A minibinder against a polymerase beta nucleotidyltransferase domain

The target was a polymerase beta nucleotidyltransferase domain-containing protein from the Bacteroidota/Chlorobiota group; the sequence used may represent a single domain.

Target sequence: MILSDTEKENIIRVISRKIDGRLKIFIYGSRIRNIASKESDIDILILSEKTISNEAIRKIKIELSESLGGTKIDIVQSTFDSKSPFVQLIEDDAVLIWERT

The site comprised a helical stretch carrying Pro85, Phe86, Leu89, Ile90, Asp92 and Asp93, together with nearby Tyr28, Arg33, Asp41, Asp43, Asp74 and Val76. A 70-residue minibinder faced it with its second and third helices.

Starting binder: QRLRLAREFVEELERFVESVRLPEFKPERYPPEEAAILERAVAAWRSASSPRQRLAVVRIIRRRLERLAQ

The two are predicted to dock like this:
């Protein structure tokens, strides 16, 4: 996975402090295929107990992009109970980087 | 005014990308393992909410088919 330990720790910290309850954070897309550059977008899947507000998602994207040198951040959010077929497909291909029960 | 025409062109491209339709999918035309993979792709494409998400579907499915061919 093309993501440093520091970058991973930043992603976990920014997301986890804004979301309560059961949570899973995944990386998917080009960063998990070892062919990405450091400038490639970072694709994140968040599974949470409750729907995360659009405001919270916006703040997370801004804070992550700033801490990661302006890298574009894309977030897909779903709850554990209502995964779309799209979310199910990317979850099966994604790399879990952190979880909380 | 100076960027208005360029912005209109970009908006036309966005509408085109959003209007891209799935090819007709007939599962009986494929071996069962391939049909199962493609069935998931079609469902994921239809539930995707952006062109970026649909591109992610295509890339994941291409990789799965490549692994199947090994």

All structures and binding effects described here came from calculation rather than experiment. Each candidate was made by editing the best binder so far, called the template, and was compared with it.

1. Serine 47 to leucine, alanine 48 to tryptophan, glutamine 53 to methionine and isoleucine 60 to lysine were together predicted to be very harmful. No reliable binding pose emerged. In the template, the first three positions lay against target Phe86, with binder Ser47 hydrogen-bonded to its backbone, while binder Ile60 met target Leu89, Ile90 and Asp93. Crowding, loss of the hydrogen bond or a charge among nonpolar groups could each have contributed.

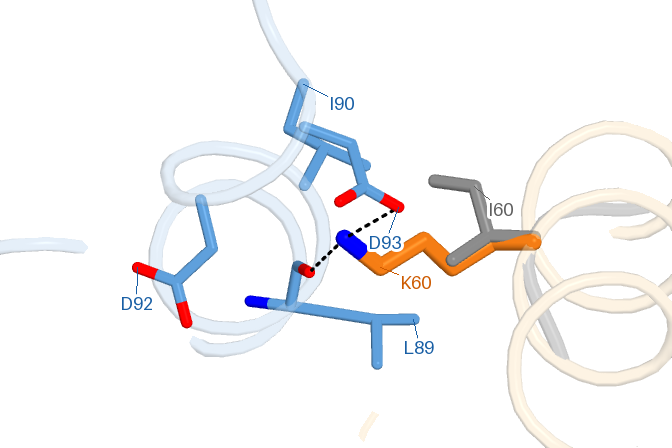
Isoleucine 60 to lysine near target Leu89, Ile90, Asp92 and Asp93, with the old side chain gray, the new one orange and target residues blue. Dashes in these pictures mark polar contacts in a single prediction; the text counts only contacts that most of the models share.

2. Alanine 43 to serine, serine 49 to threonine, arginine 63 to lysine and arginine 64 to glutamine left the modelled interaction essentially unchanged. Binder Ser43 still rested on target Pro85, and binder Lys63 kept the salt bridge to target Asp93 while leaving the like-charged target Arg33. Position 49 had no stable contact and position 64 remained marginal. The template was retained.

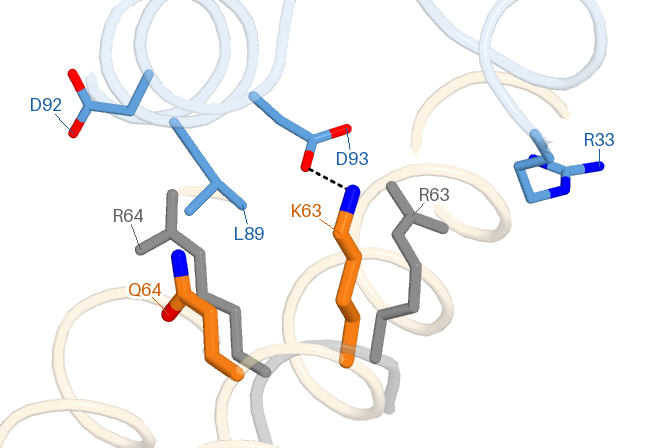
Arginine 63 to lysine and arginine 64 to glutamine, with target Arg33, Leu89, Asp92 and Asp93.

3. With arginine 52 to histidine, glutamine 53 to phenylalanine, alanine 56 to arginine and arginine 67 to tyrosine, the modelled interaction became much weaker. Binder His52 traded salt bridges to target Asp41 and Asp43 for a hydrogen bond to Asp74, and binder Ile60 lost target Ile90. Binder Arg56 paired with target Asp43 and Asp74, and binder Phe53 reached target Val76, but these gains apparently did not compensate. Binder Tyr67 had no lasting contact.

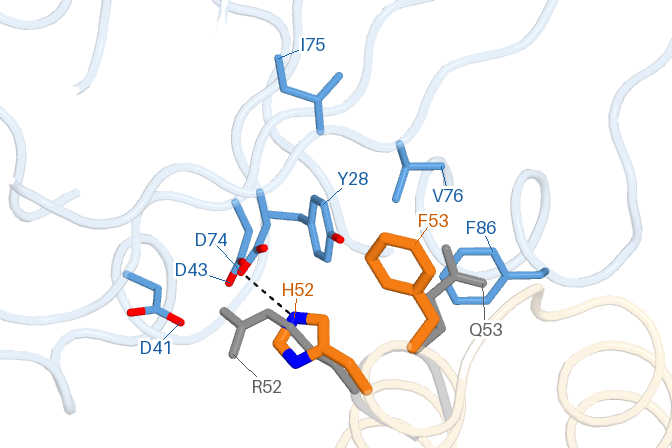
Arginine 52 to histidine and glutamine 53 to phenylalanine, with target residues including Asp41, Asp43, Asp74, Val76 and Phe86.

4. Valine 10 to alanine was predicted to be harmless, though it brought no gain and was not kept. Neither side chain at this first-helix position engaged the target.

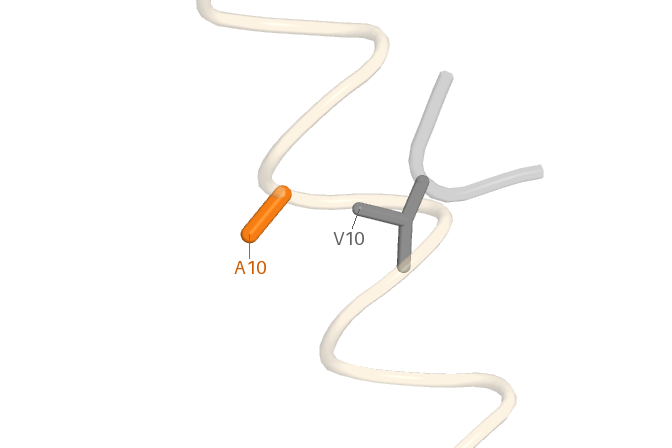
Valine 10 to alanine, with the old binder laid onto the new pose and no target residue near enough to draw.

5. Leucine 22 to threonine, proline 27 to alanine, alanine 56 to threonine and arginine 63 to lysine weakened the modelled interaction. Binder Thr56 settled against target Tyr28 and binder Lys63 still paired with target Asp93, but binder Arg40 and Ile61 both lost their packing with target Leu89. The two loop edits lay outside the interface and may have shifted the helices indirectly.

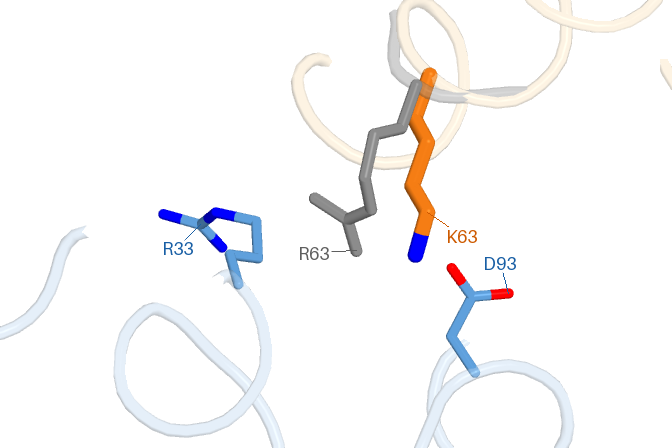
Arginine 63 to lysine, with target Arg33 and Asp93.

6. Alanine 44 to aspartate was predicted to be severely harmful on its own. The alanine, in the binder's second helix, had fitted against target Phe86 and Leu89; with aspartate, the complex could not be modelled with confidence. A carboxylate there would probably have to shed its water with no compensating partner.

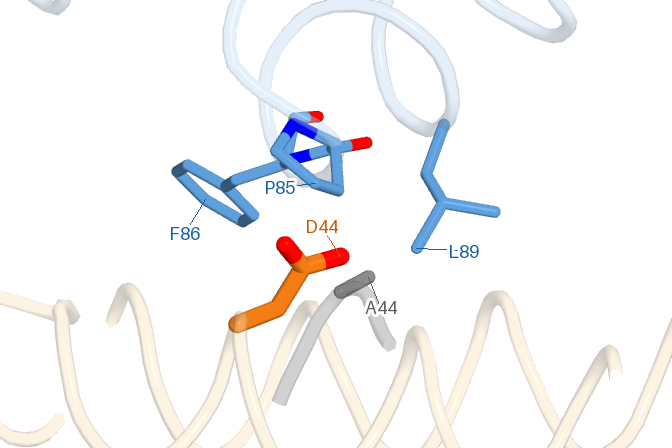
Alanine 44 to aspartate, with target Pro85, Phe86 and Leu89.

7. Arginine 64 to asparagine was predicted to be helpful, and this candidate became the template. The arginine, in the third helix, had only grazed target Leu89, Asp92 and Asp93. The asparagine made no stable contact, and binder Ser47 lost its packing with target Pro85, so the contacts did not explain the gain.

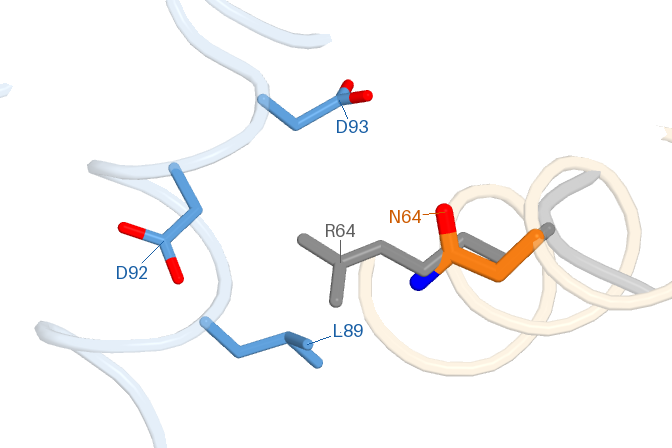
Arginine 64 to asparagine, with target Leu89, Asp92 and Asp93.

8. After alanine 48 to glutamate, the modelled interaction was weaker. This loop position still lay against target Phe86, and contacts even appeared elsewhere, including a salt bridge from binder Arg52 to target Asp74. A negative charge beside an aromatic ring, on an already acidic site, may have outweighed them.

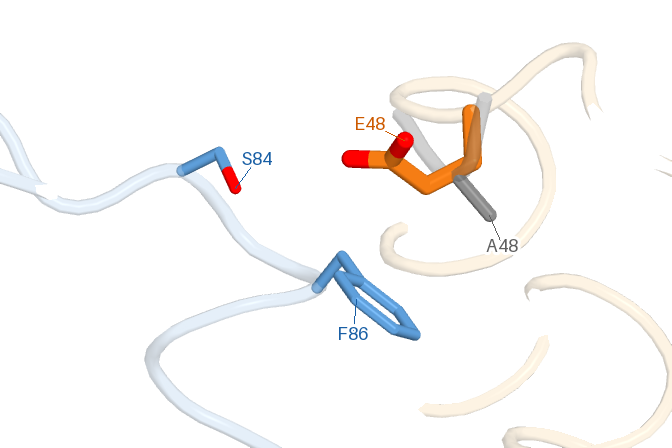
Alanine 48 to glutamate, with target Ser84 and Phe86.

9. Arginine 40 to glycine, alanine 44 to methionine, alanine 48 to glycine and valine 57 to alanine were predicted to do great harm as a set. No dependable pose was found. All four original residues had packed against target Phe86 or Leu89, and binder Arg40 had also paired with target Asp92. Lost packing, added bulk at 44 and the flexibility of glycine were all plausible causes.

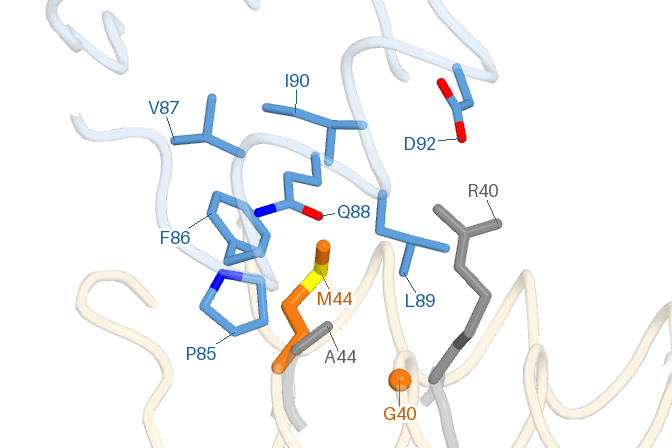
Alanine 44 to methionine and arginine 40 to glycine, laid onto the earlier pose, with target residues including Phe86, Leu89 and Asp92.

10. Phenylalanine 16 to asparagine, arginine 52 to lysine, alanine 56 to threonine and arginine 59 to histidine strengthened the modelled interaction, and all were carried into the new template. Binder Lys52 formed salt bridges with target Asp41, Asp43 and Asp74, the last of which the arginine had only leaned on. Binder Thr56 packed against target Tyr28 and Phe86, which alanine had scarcely reached, and binder His59 met target Arg33. Binder Asn16 lay outside the interface. No edit could be credited individually, and Thr56 had also appeared in the weaker candidate 5.

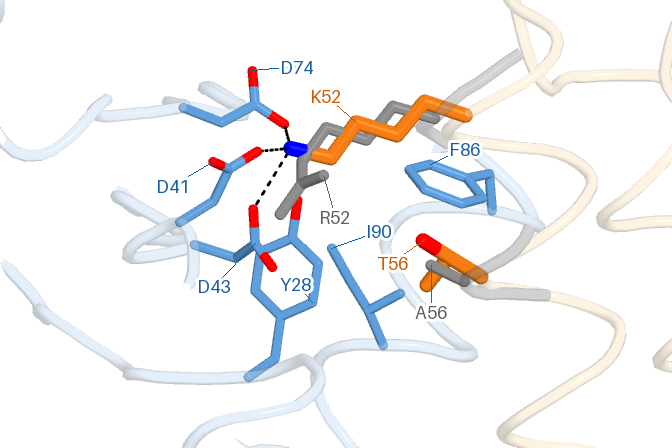
Arginine 52 to lysine and alanine 56 to threonine, with target residues including Tyr28, Asp41, Asp43, Asp74 and Phe86.

11. Arginine 40 to threonine, alanine 44 to tyrosine, valine 57 to alanine and isoleucine 60 to arginine made the modelled interaction far weaker. Binder Thr40 lost target Leu89 and Asp92, binder Tyr44 met target Pro85 in place of Phe86, and binder Ala57 withdrew almost entirely from target Phe86 and Leu89. Binder Arg60 gave up target Ile90 but gained salt bridges to Asp92 and Asp93 and a hydrogen bond to the Leu89 backbone. These polar contacts seemingly could not replace the close nonpolar fit.

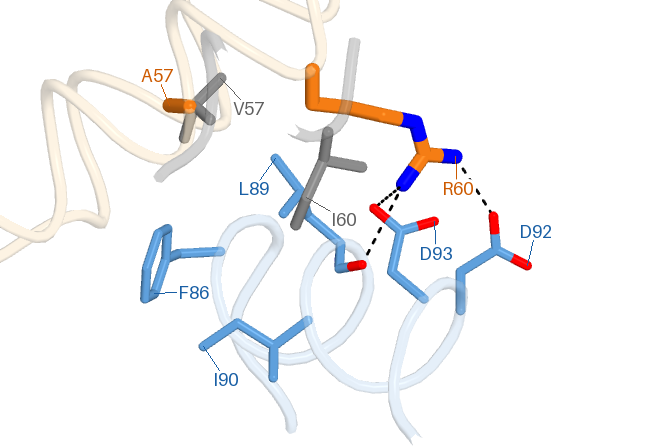
Isoleucine 60 to arginine and valine 57 to alanine, with target Phe86, Leu89, Ile90, Asp92 and Asp93.

12. Valine 57 to proline was predicted to be harmful. The proline still contacted target Phe86 and Leu89, so no partner was lost at this position. Proline lacks the backbone amide hydrogen that a helix needs, and it may have strained the binder's third helix.

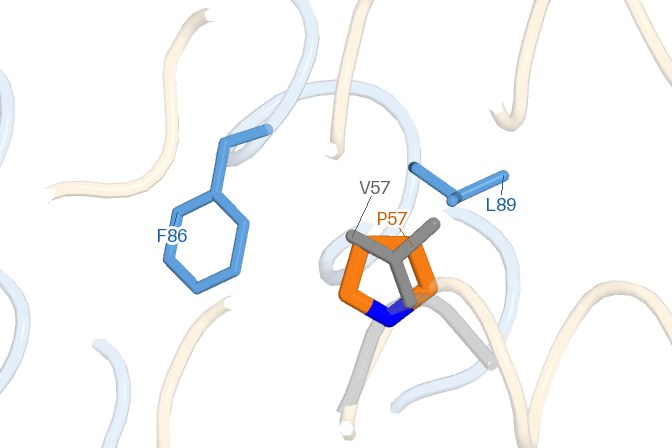
Valine 57 to proline, with target Phe86 and Leu89.

13. Glutamate 11 to alanine, valine 17 to alanine, tryptophan 45 to tyrosine and asparagine 64 to glutamine had little computed effect and were not adopted. The first three positions stayed clear of the target, and either amide at 64 merely brushed target Leu89.

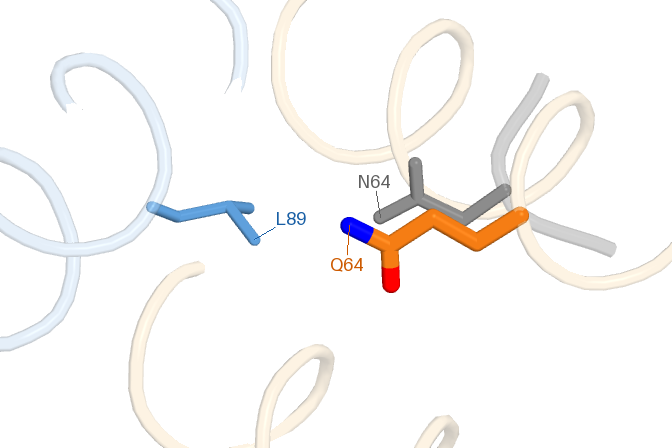
Asparagine 64 to glutamine, with target Leu89.

14. Arginine 63 to glutamate was predicted to be harmless, and the template stood. The arginine had paired with target Asp93 while lying near the like-charged Arg33. Glutamate reversed this arrangement, pairing with Arg33 beside Asp93, so either charge presumably met both attraction and repulsion.

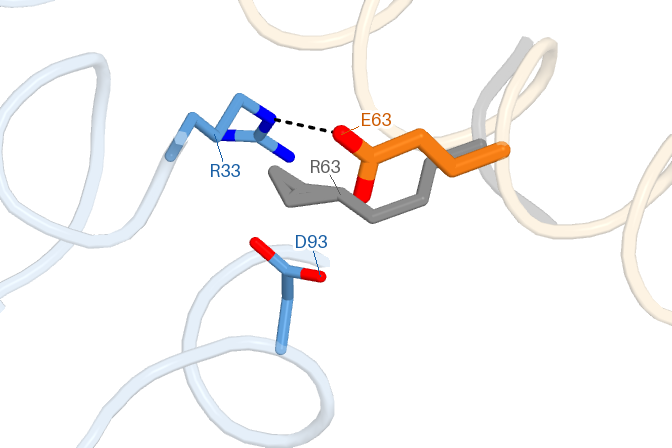
Arginine 63 to glutamate, with target Arg33 and Asp93.

15. Lysine 52 to leucine, isoleucine 60 to leucine, isoleucine 61 to leucine and arginine 67 to glutamine sharply weakened the modelled interaction. Binder Leu52 could not sustain the salt bridges to target Asp41, Asp43 and Asp74, and binder Leu61 lost target Leu89. Binder Leu60 kept its partners, and position 67 gave up only a faint contact. The lost charge was a likely contributor, though it was not tested alone here.

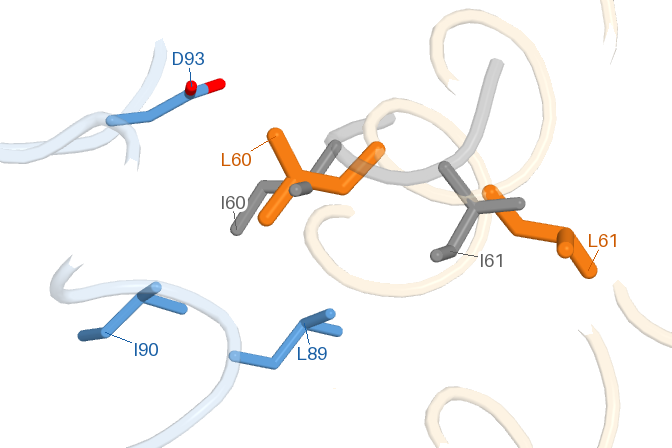
Isoleucine 60 to leucine and isoleucine 61 to leucine, with target Leu89, Ile90 and Asp93.

16. Lysine 52 to aspartate was predicted to be harmful. The salt bridges to target Asp41, Asp43 and Asp74 disappeared, and nothing replaced them. This isolated edit supported the inference that the acidic cluster favored a positive partner.

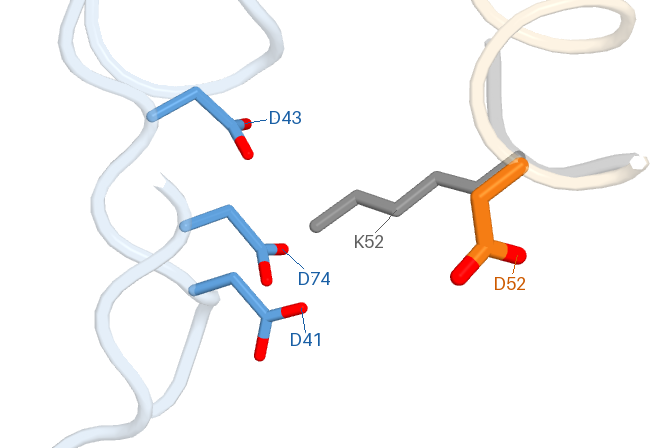
Lysine 52 to aspartate, with target Asp41, Asp43 and Asp74.

17. Histidine 59 to aspartate made no appreciable difference to the modelled interaction and was not kept. Packing against target Arg33 gave way to a salt bridge with it, an apparently even exchange.

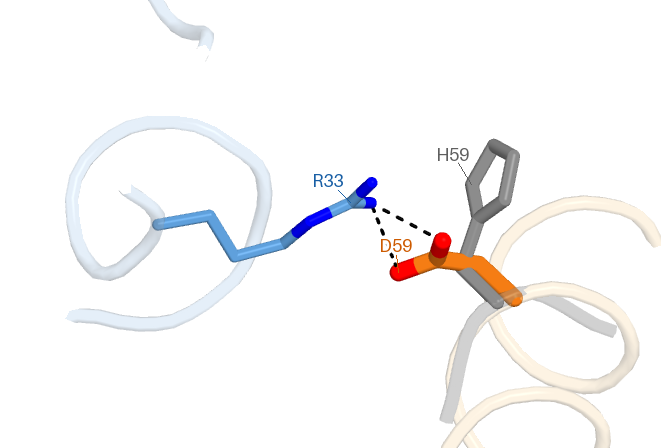
Histidine 59 to aspartate, with target Arg33.

The best design was candidate 10, predicted to bind far better than the starting binder, with a confidently modelled interface. It combined arginine 64 to asparagine with phenylalanine 16 to asparagine, arginine 52 to lysine, alanine 56 to threonine and arginine 59 to histidine.

Final binder: QRLRLAREFVEELERNVESVRLPEFKPERYPPEEAAILERAVAAWRSASSPKQRLTVVHIIRRNLERLAQ

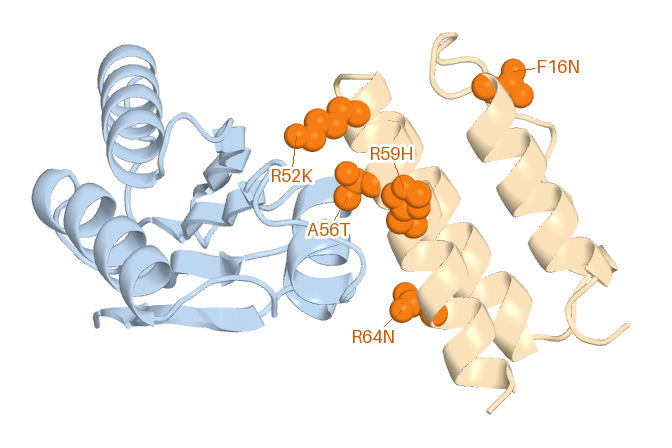
The final complex, with the target pale blue, the binder pale orange and side chains that differ from the start as orange spheres.

Overall, the predictions favored a close, largely nonpolar fit around target Phe86, Leu89 and Ile90, supplied by a small alanine at binder position 44 and branched side chains at 57, 60 and 61. They also favored a positive residue at binder position 52, facing target Asp41, Asp43 and Asp74. Binder Arg40 paired with target Asp92, binder Ser47 bonded to the target Phe86 backbone and binder Thr56 rested on target Tyr28, although none was tested alone. Binder positions 59 and 63, near target Arg33, tolerated a negative charge, and asparagine outperformed arginine at 64. The predictions disfavored acidic residues at binder positions 44, 48 and 52, proline at 57, and combined edits that put bulk at 44 or charge at 60, even where new salt bridges formed.